Client: The target is ribonuclease III from Euryarchaeota: MEESRKKQLLNILSGPYFRIETTTEEALALYNTALMHSSLANEMKQRGIKRDDYERLEFFGNYLLEFIVAKHLYSTTYLPQGDMSTRLKVTENYNLADIVMKYALGLDDAVLLSKGTPLTDSIIADTFEAFIGAIYHNASPEKSEK

The starting minibinder is: MSDDDDDDSIVKIILKNPDGDEMRIFFVRYKGKLYEFLVFNDEEEEFREYLSNFPEELAEKVLAVL

The two are predicted to dock like this:
Amino acid sequence: MEESRKKQLLNILSGPYFRIETTTEEALALYNTALMHSSLANEMKQRGIKRDDYERLEFFGNYLLEFIVAKHLYSTTYLPQGDMSTRLKVTENYNLADIVMKYALGLDDAVLLSKGTPLTDSIIADTFEAFIGAIYHNASPEKSEK
Amino acid sequence: MSDDDDDDSIVKIILKNPDGDEMRIFFVRYKGKLYEFLVFNDEEEEFREYLSNFPEELAEKVLAVL
């Protein structure tokens, strides 16, 4: 990973939103994968360079966020299902994309796209979920327990 | 003795929709365990009371960025 890219990732992580001040090179590689759109990963594969895209991390991060919210609502409230579903809407893509922009997280600027692929709100939301998945994975006790 | 250089930071995630629902999620590493906390805006008093059931140092980390 180039030094300029490493510095960009460290700036995103150490900012006031995520507040992650230390990381390993292995953890940085996962954060970089969380920002790899399939358009660039596919282009690199056509050139014989294997790179993982963010789709598996996005899948994990999406369910992680929904699980955390659902568990909280069930465990701490007596809200009926319809009201729980309404509160879960905070995790919808349009809102996640808005959060990235509103708090200037830098994820939108850091997404790796092929030339000519437009950055969309859907891609921004996908990278946010993937990044949350990477944060949780890198913070997991199984990774630090040996 | 290892100091807590991996445990010094707390991740805060804020999600807010146009309808005024706001939630905060905290991932906190404390003494080798990962704690996750979630609070909606209208739960803040209950959340402060809930945190009193946890070690004082852990609760203070969350309260400092609440």

Consultant: Every structure and outcome here comes from a computational prediction, with nothing measured in a lab.

Client: The first trial makes V11T and L34F, on the binder's first and third strands. What happens?

Consultant: The design ranks higher and becomes the running best. Thr11 keeps valine's contacts with target Ile20 and Ile135 and adds Phe18. Phe34 still lies against target Tyr136, Ala139 and Pro141, and its broader ring also reaches Ser140. Either substitution could explain the gain.

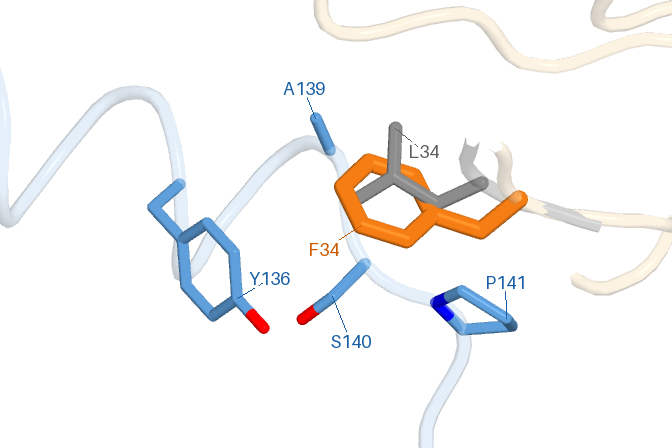
L34F beside target Tyr136 and Ala139 to Pro141, with the old side chain gray, the new one orange and target residues blue. In every panel, a dashed line is a polar contact in that particular model; some don't hold up in repeat predictions, and the text doesn't count them.

Client: What about R29L with D42N?

Consultant: It ranks far lower, so the running best stays. Binder Arg29 hydrogen-bonds to the backbone of target Ala139, which a leucine side chain cannot do. Neutral Asn42 gives up aspartate's salt bridge to target Arg87. Both losses plausibly hurt.

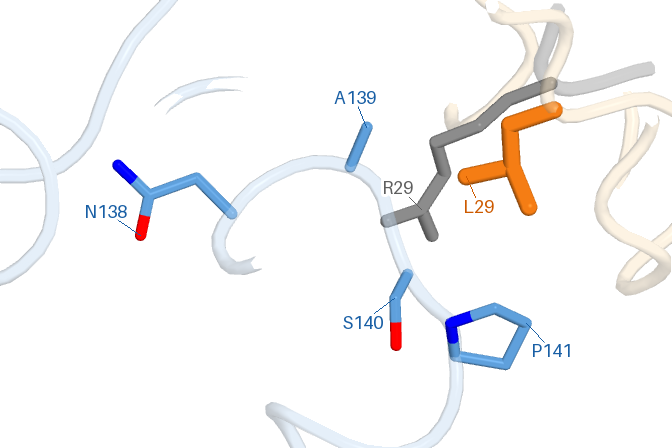
R29L near target Asn138 to Pro141.

Client: And D42E with E43Y, in a binder loop?

Consultant: Predicted binding is reduced, and both are dropped. Glu42 preserves the salt bridge to target Arg87, but Tyr43 trades glutamate's hydrogen bond with target His72 for contacts with Thr77 and Leu79. That may be a poor exchange, though first-strand contacts also shift.

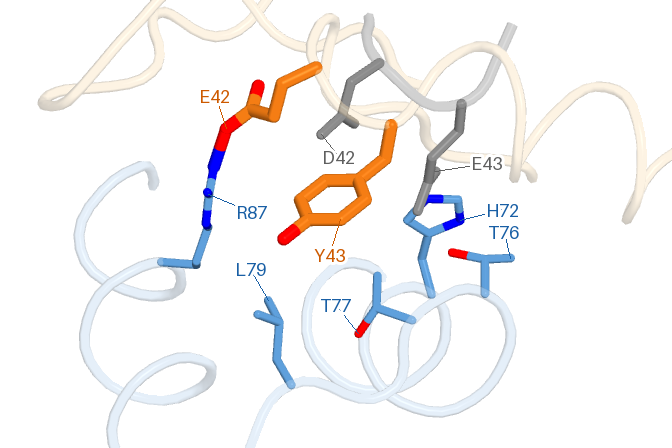
D42E and E43Y with target His72, Thr77, Leu79 and Arg87.

Client: How do L15M and E43K fare?

Consultant: They rank worse and are set aside. Binder Leu15, on the first strand, sits among hydrophobic target Val90, Leu96 and Phe128, whereas methionine meets Ile99 instead. Lys43, like tyrosine before it, leaves target His72 for Thr77 and Leu79, hinting that glutamate suits this position better.

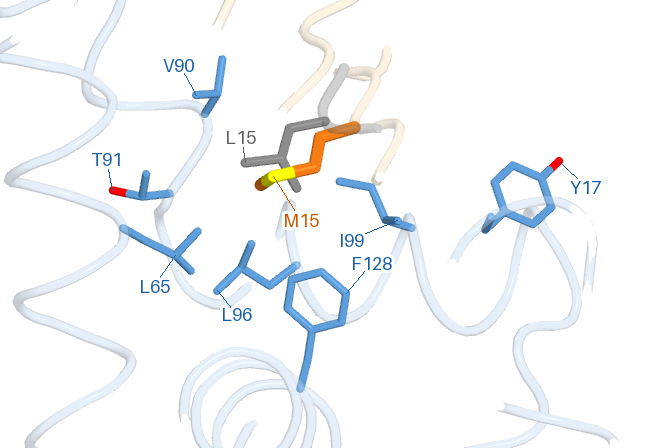
L15M among target Val90, Leu96, Ile99 and Phe128.

Client: What do K12L and L38A do, on the first and third strands?

Consultant: Predicted affinity increases greatly, making this the running best. Binder Lys12 only grazes the target, while Leu12 forms a backbone hydrogen bond with target Phe18. Ala38 gives up leucine's contacts with target Ile68 and Val69 but keeps the backbone bond to His72. The smaller side chain may let the sheet settle better, though neither substitution is tested alone.

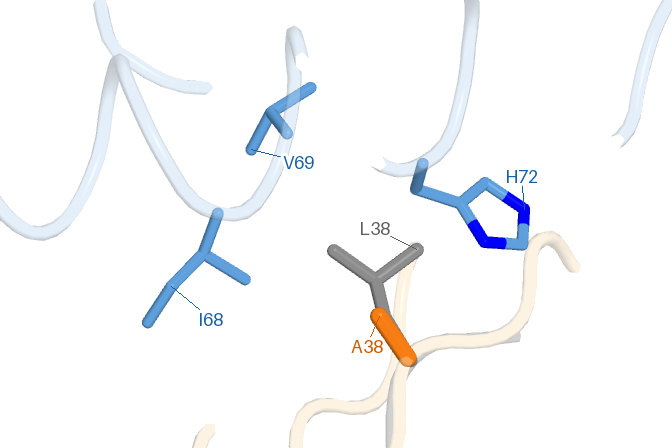
L38A facing target Ile68, Val69 and His72.

Client: What follows from L12N and D19H?

Consultant: The pair ranks lower and is not kept. With Asn12, the binder's backbone bond moves from target Phe18 to Tyr17. Binder loop position 19 stays at the fringe, near target Thr86. The contacts don't clearly explain the drop.

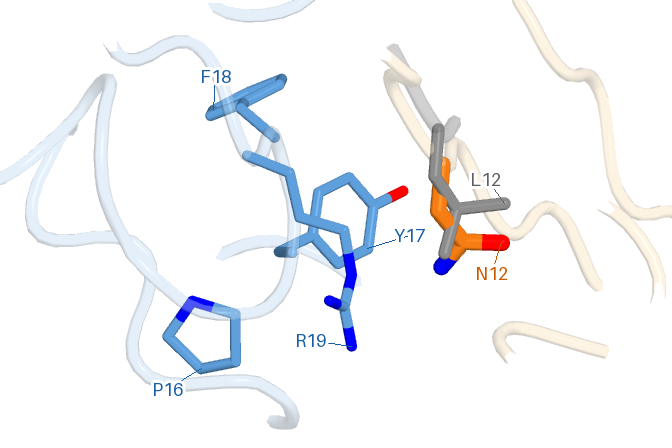
L12N alongside target Pro16 to Arg19.

Client: And I14A with N41R?

Consultant: This ranks far worse, leaving the running best in place. Ala14 still touches target Tyr17 and Tyr103, but offers their rings less hydrophobic surface, and binder Lys16 loses its hold on Tyr103. Binder Asn41 only brushes target Arg87, and arginine, possibly repelled, finds no lasting contact.

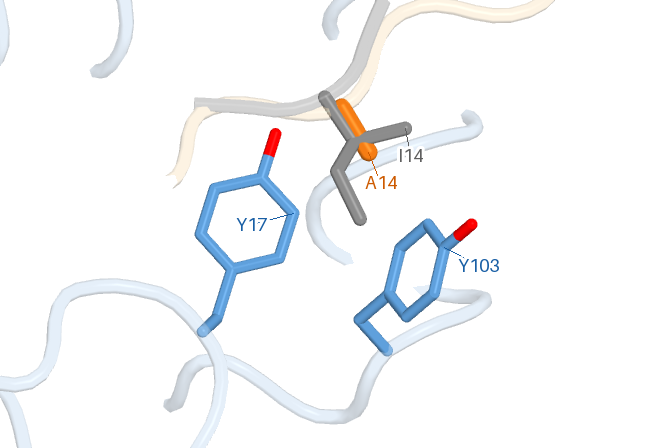
I14A with target Tyr17 and Tyr103.

Client: How about I10V and K16E, both on the first strand?

Consultant: Predicted binding is improved, and both join the running best. Glu16 retains lysine's contacts with target Ile99 and Tyr103 and adds a salt bridge to Lys102, so reversing the charge plausibly helps. Val10 may contribute too, forming a backbone hydrogen bond to target Arg19 that isoleucine lacks.

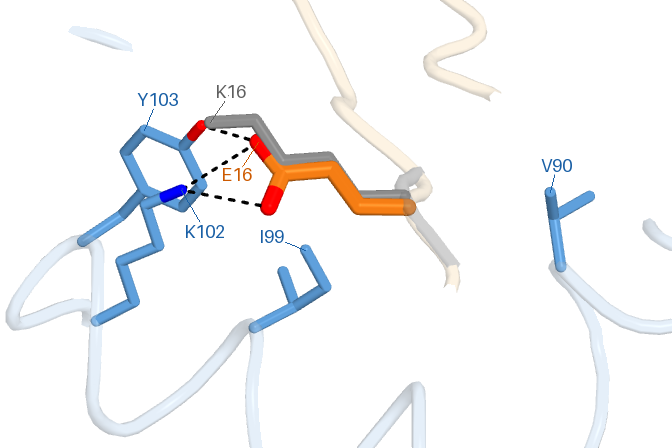
K16E near target Ile99, Lys102 and Tyr103.

Client: What comes of I14G and E36L?

Consultant: They rank far lower and are discarded. The complex has no reliable predicted arrangement, so the new contacts can't be read. Glycine removes the binder side chain that rests on target Tyr17 and Tyr103 and may loosen the strand, while Leu36 cannot replace glutamate's salt bridge to target Lys71.

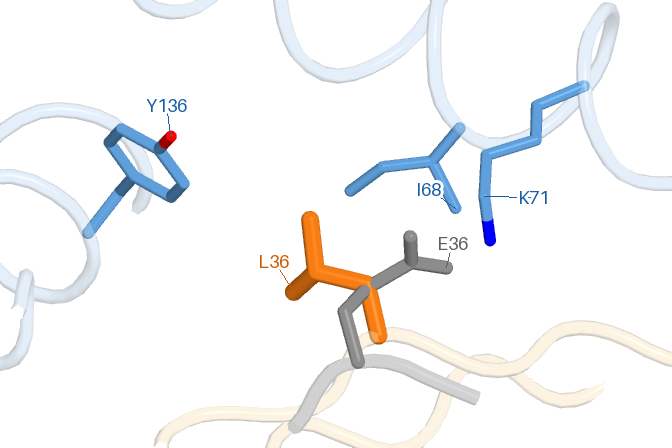
E36L with target Ile68, Lys71 and Tyr136.

Client: And D7S with I25Y?

Consultant: Predicted affinity decreases, so neither is kept. Binder loop position 7 has little contact either way. On the second strand, Tyr25 touches target Ile68 as isoleucine does, but binder Phe27 loses target Ile68 and Ile132. The larger ring may crowd its neighbor.

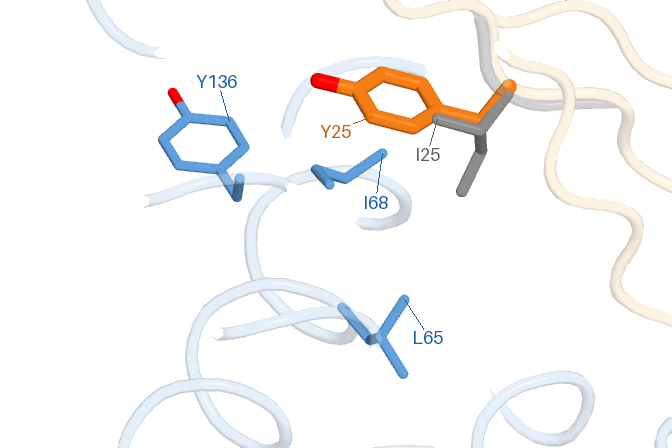
I25Y near target Leu65, Ile68 and Tyr136.

Client: What does T11V with V39T give?

Consultant: Predicted binding is essentially unchanged, and the running best stands. Val11 swaps threonine's hydrogen bond to the backbone of target Phe18 for packing against Ile20 and Ile135. Binder position 39 merely skims target His72 in both forms. Either small, branched residue seems acceptable at each site.

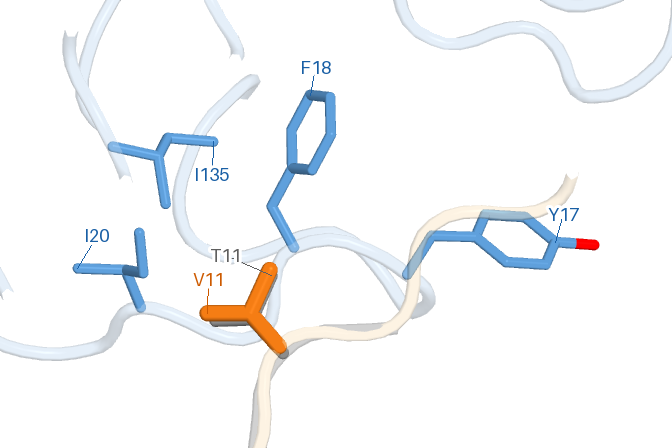
T11V among target Phe18, Ile20 and Ile135.

Client: How do F34M and V65Y compare?

Consultant: They rank far worse and go no further. Met34 holds target Tyr136 and Ala139 but loses Ser140 and Pro141, which the phenylalanine ring covers. Tyr65, on the binder's second helix, touches target Arg19 as valine does, yet the first strand loses several hydrogen bonds nearby. Lost coverage or added bulk could be responsible.

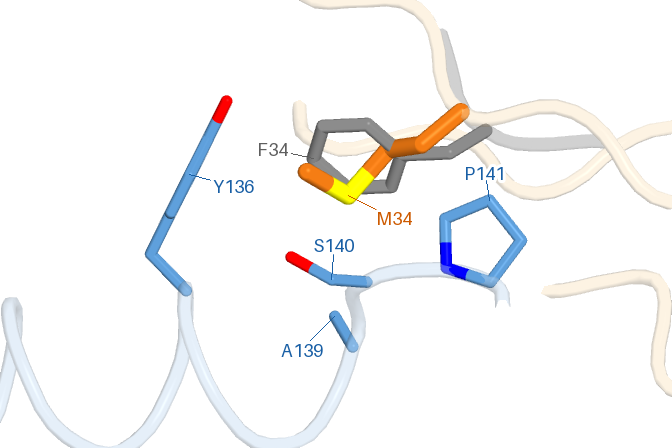
F34M beside target Tyr136 and Ala139 to Pro141.

Client: What about N17L and E36A?

Consultant: Predicted affinity falls sharply, and the running best remains. Leu17 keeps asparagine's contact with target Val90 and adds Lys89. Ala36 is too short to hold target Ile68 and has no charge to pair with Lys71. That is the more visible loss, though the leucine may also cost something.

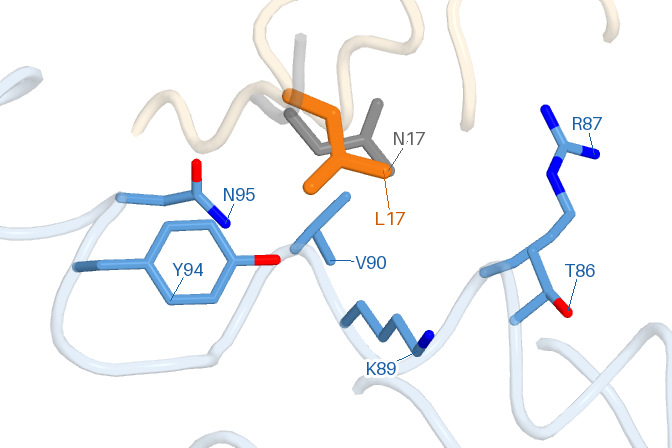
N17L near target Lys89, Val90 and Tyr94.

Client: And E16D with E36K?

Consultant: The design ranks about the same and is not adopted. Asp16 packs less than glutamate but keeps the bonds to target Lys102 and Tyr103. Lys36 loses the salt bridge to target Lys71, yet still lies along Ile68 and reaches Tyr136. That bridge therefore looks dispensable when a long side chain supplies packing.

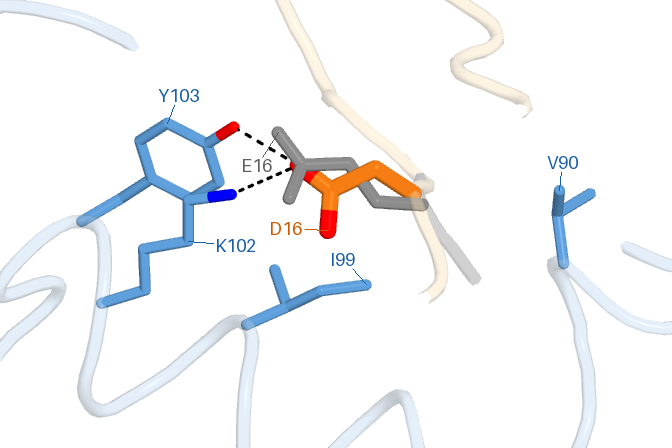
E16D near target Ile99, Lys102 and Tyr103.

Client: What happens with I13M and I14N?

Consultant: It ranks far lower, and both are dropped. Met13 keeps isoleucine's contact with target Ile132 and adds Tyr17 and Phe18, while polar Asn14 still meets target Tyr17 and Tyr103. The contacts don't explain the fall, though replacing two branched hydrophobic residues may weaken the strand.

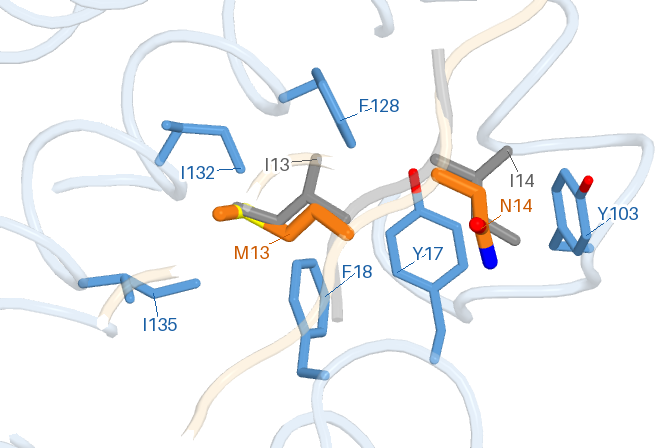
I13M and I14N among target Tyr17, Phe18, Tyr103 and Ile132.

Client: How does N17T with V65Q do?

Consultant: Predicted binding is greatly reduced, so the running best holds. Thr17 touches target Val90 just as asparagine does. Gln65 adds a hydrogen bond to target Arg19, but binder Val10 loses its own bond to that residue. The cause is unclear.

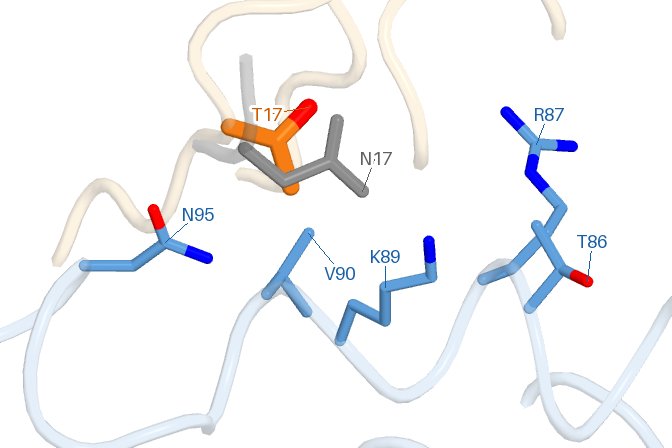
N17T near target Arg87, Val90 and Asn95.

Client: And D21Q with E36A?

Consultant: These rank far worse and are left behind. On the second strand, neutral Gln21 loses aspartate's salt bridge to target Arg87, while Ala36 again loses target Ile68 and Lys71. Both alanine trials drop steeply, which casts suspicion on it without isolating it.

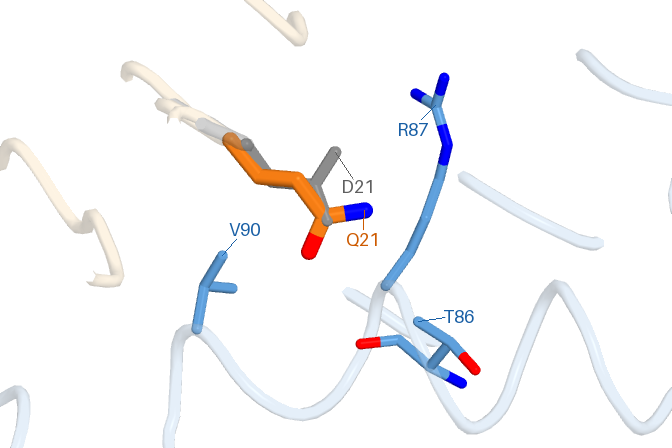
D21Q near target Thr86, Arg87 and Val90.

Client: What is the effect of L15K and N17A?

Consultant: Predicted affinity decreases steeply, and neither carries forward. Lys15 leaves leucine's partners, target Val90 and Phe128, for Leu96 and a hydrogen bond to the backbone of Thr91. A charge is probably costly in such hydrophobic surroundings. Ala17 also loses most of asparagine's contact with target Val90.

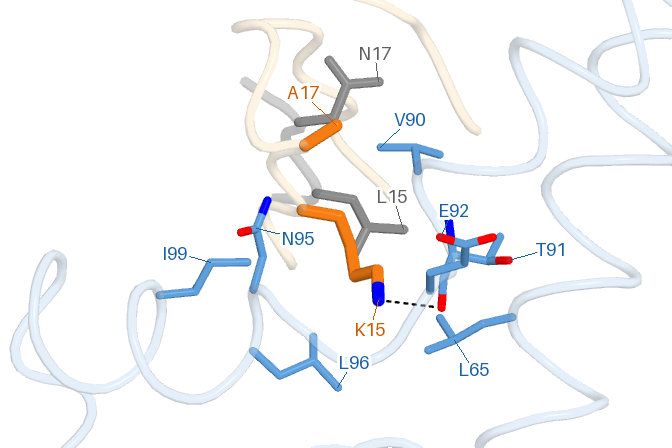
L15K and N17A near target Val90, Thr91, Asn95 and Leu96.

Client: And L12S with E16R?

Consultant: The pair ranks lower and is not kept. Ser12 loses leucine's packing and backbone bond with target Tyr17. Arg16 gives up the hydrogen bond to target Tyr103 and puts a positive charge beside Lys102, probably turning attraction into repulsion.

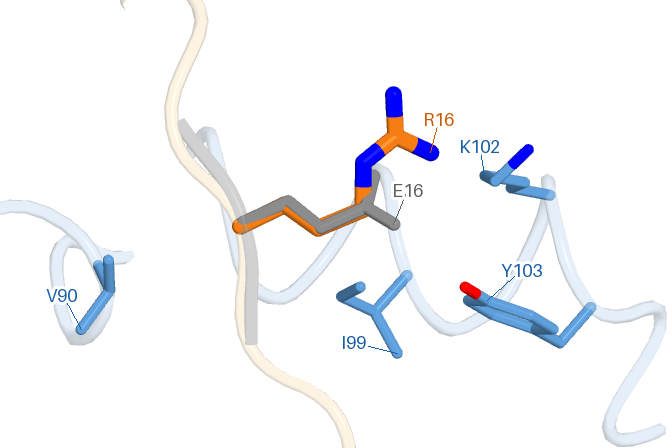
E16R near target Ile99, Lys102 and Tyr103.

Client: Which design is best overall?

Consultant: The one carrying I10V, V11T, K12L, K16E, L34F and L38A. It ranks far above the start, with a confidently predicted interface: MSDDDDDDSVTLIILENPDGDEMRIFFVRYKGKFYEFAVFNDEEEEFREYLSNFPEELAEKVLAVL

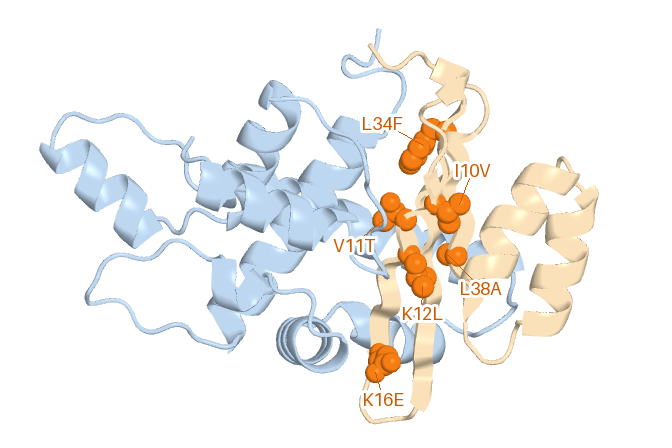
The final complex, with the target pale blue, the binder pale orange and side chains that differ from the start as orange spheres.

Client: What does this target want from a binder?

Consultant: The predictions favor a sheet whose residues 10 to 12 hydrogen-bond along target Tyr17 to Arg19. They favor hydrophobic side chains across the sheet: binder Ile14 against target Tyr17 and Tyr103, Leu15 against Val90 and Phe128, Ile13 and Phe27 against Ile132, and aromatic Phe34 over Tyr136 to Pro141. Small Ala38 suits the spot by target His72, beside binder Phe40.

Around these, they favor acidic residues at binder position 16 for target Lys102, at 21 and 42 for Arg87, and at 43 for His72. Binder Arg29 reaches the target backbone at Ala139, and position 36 does best with a long side chain, glutamate or lysine.

Designs rank lower with a smaller or polar residue at binder position 14, a charge at 15, a replacement for Asn17, tyrosine at 25 or 65, or alanine at 36. Since substitutions come in pairs, each of these preferences remains an inference.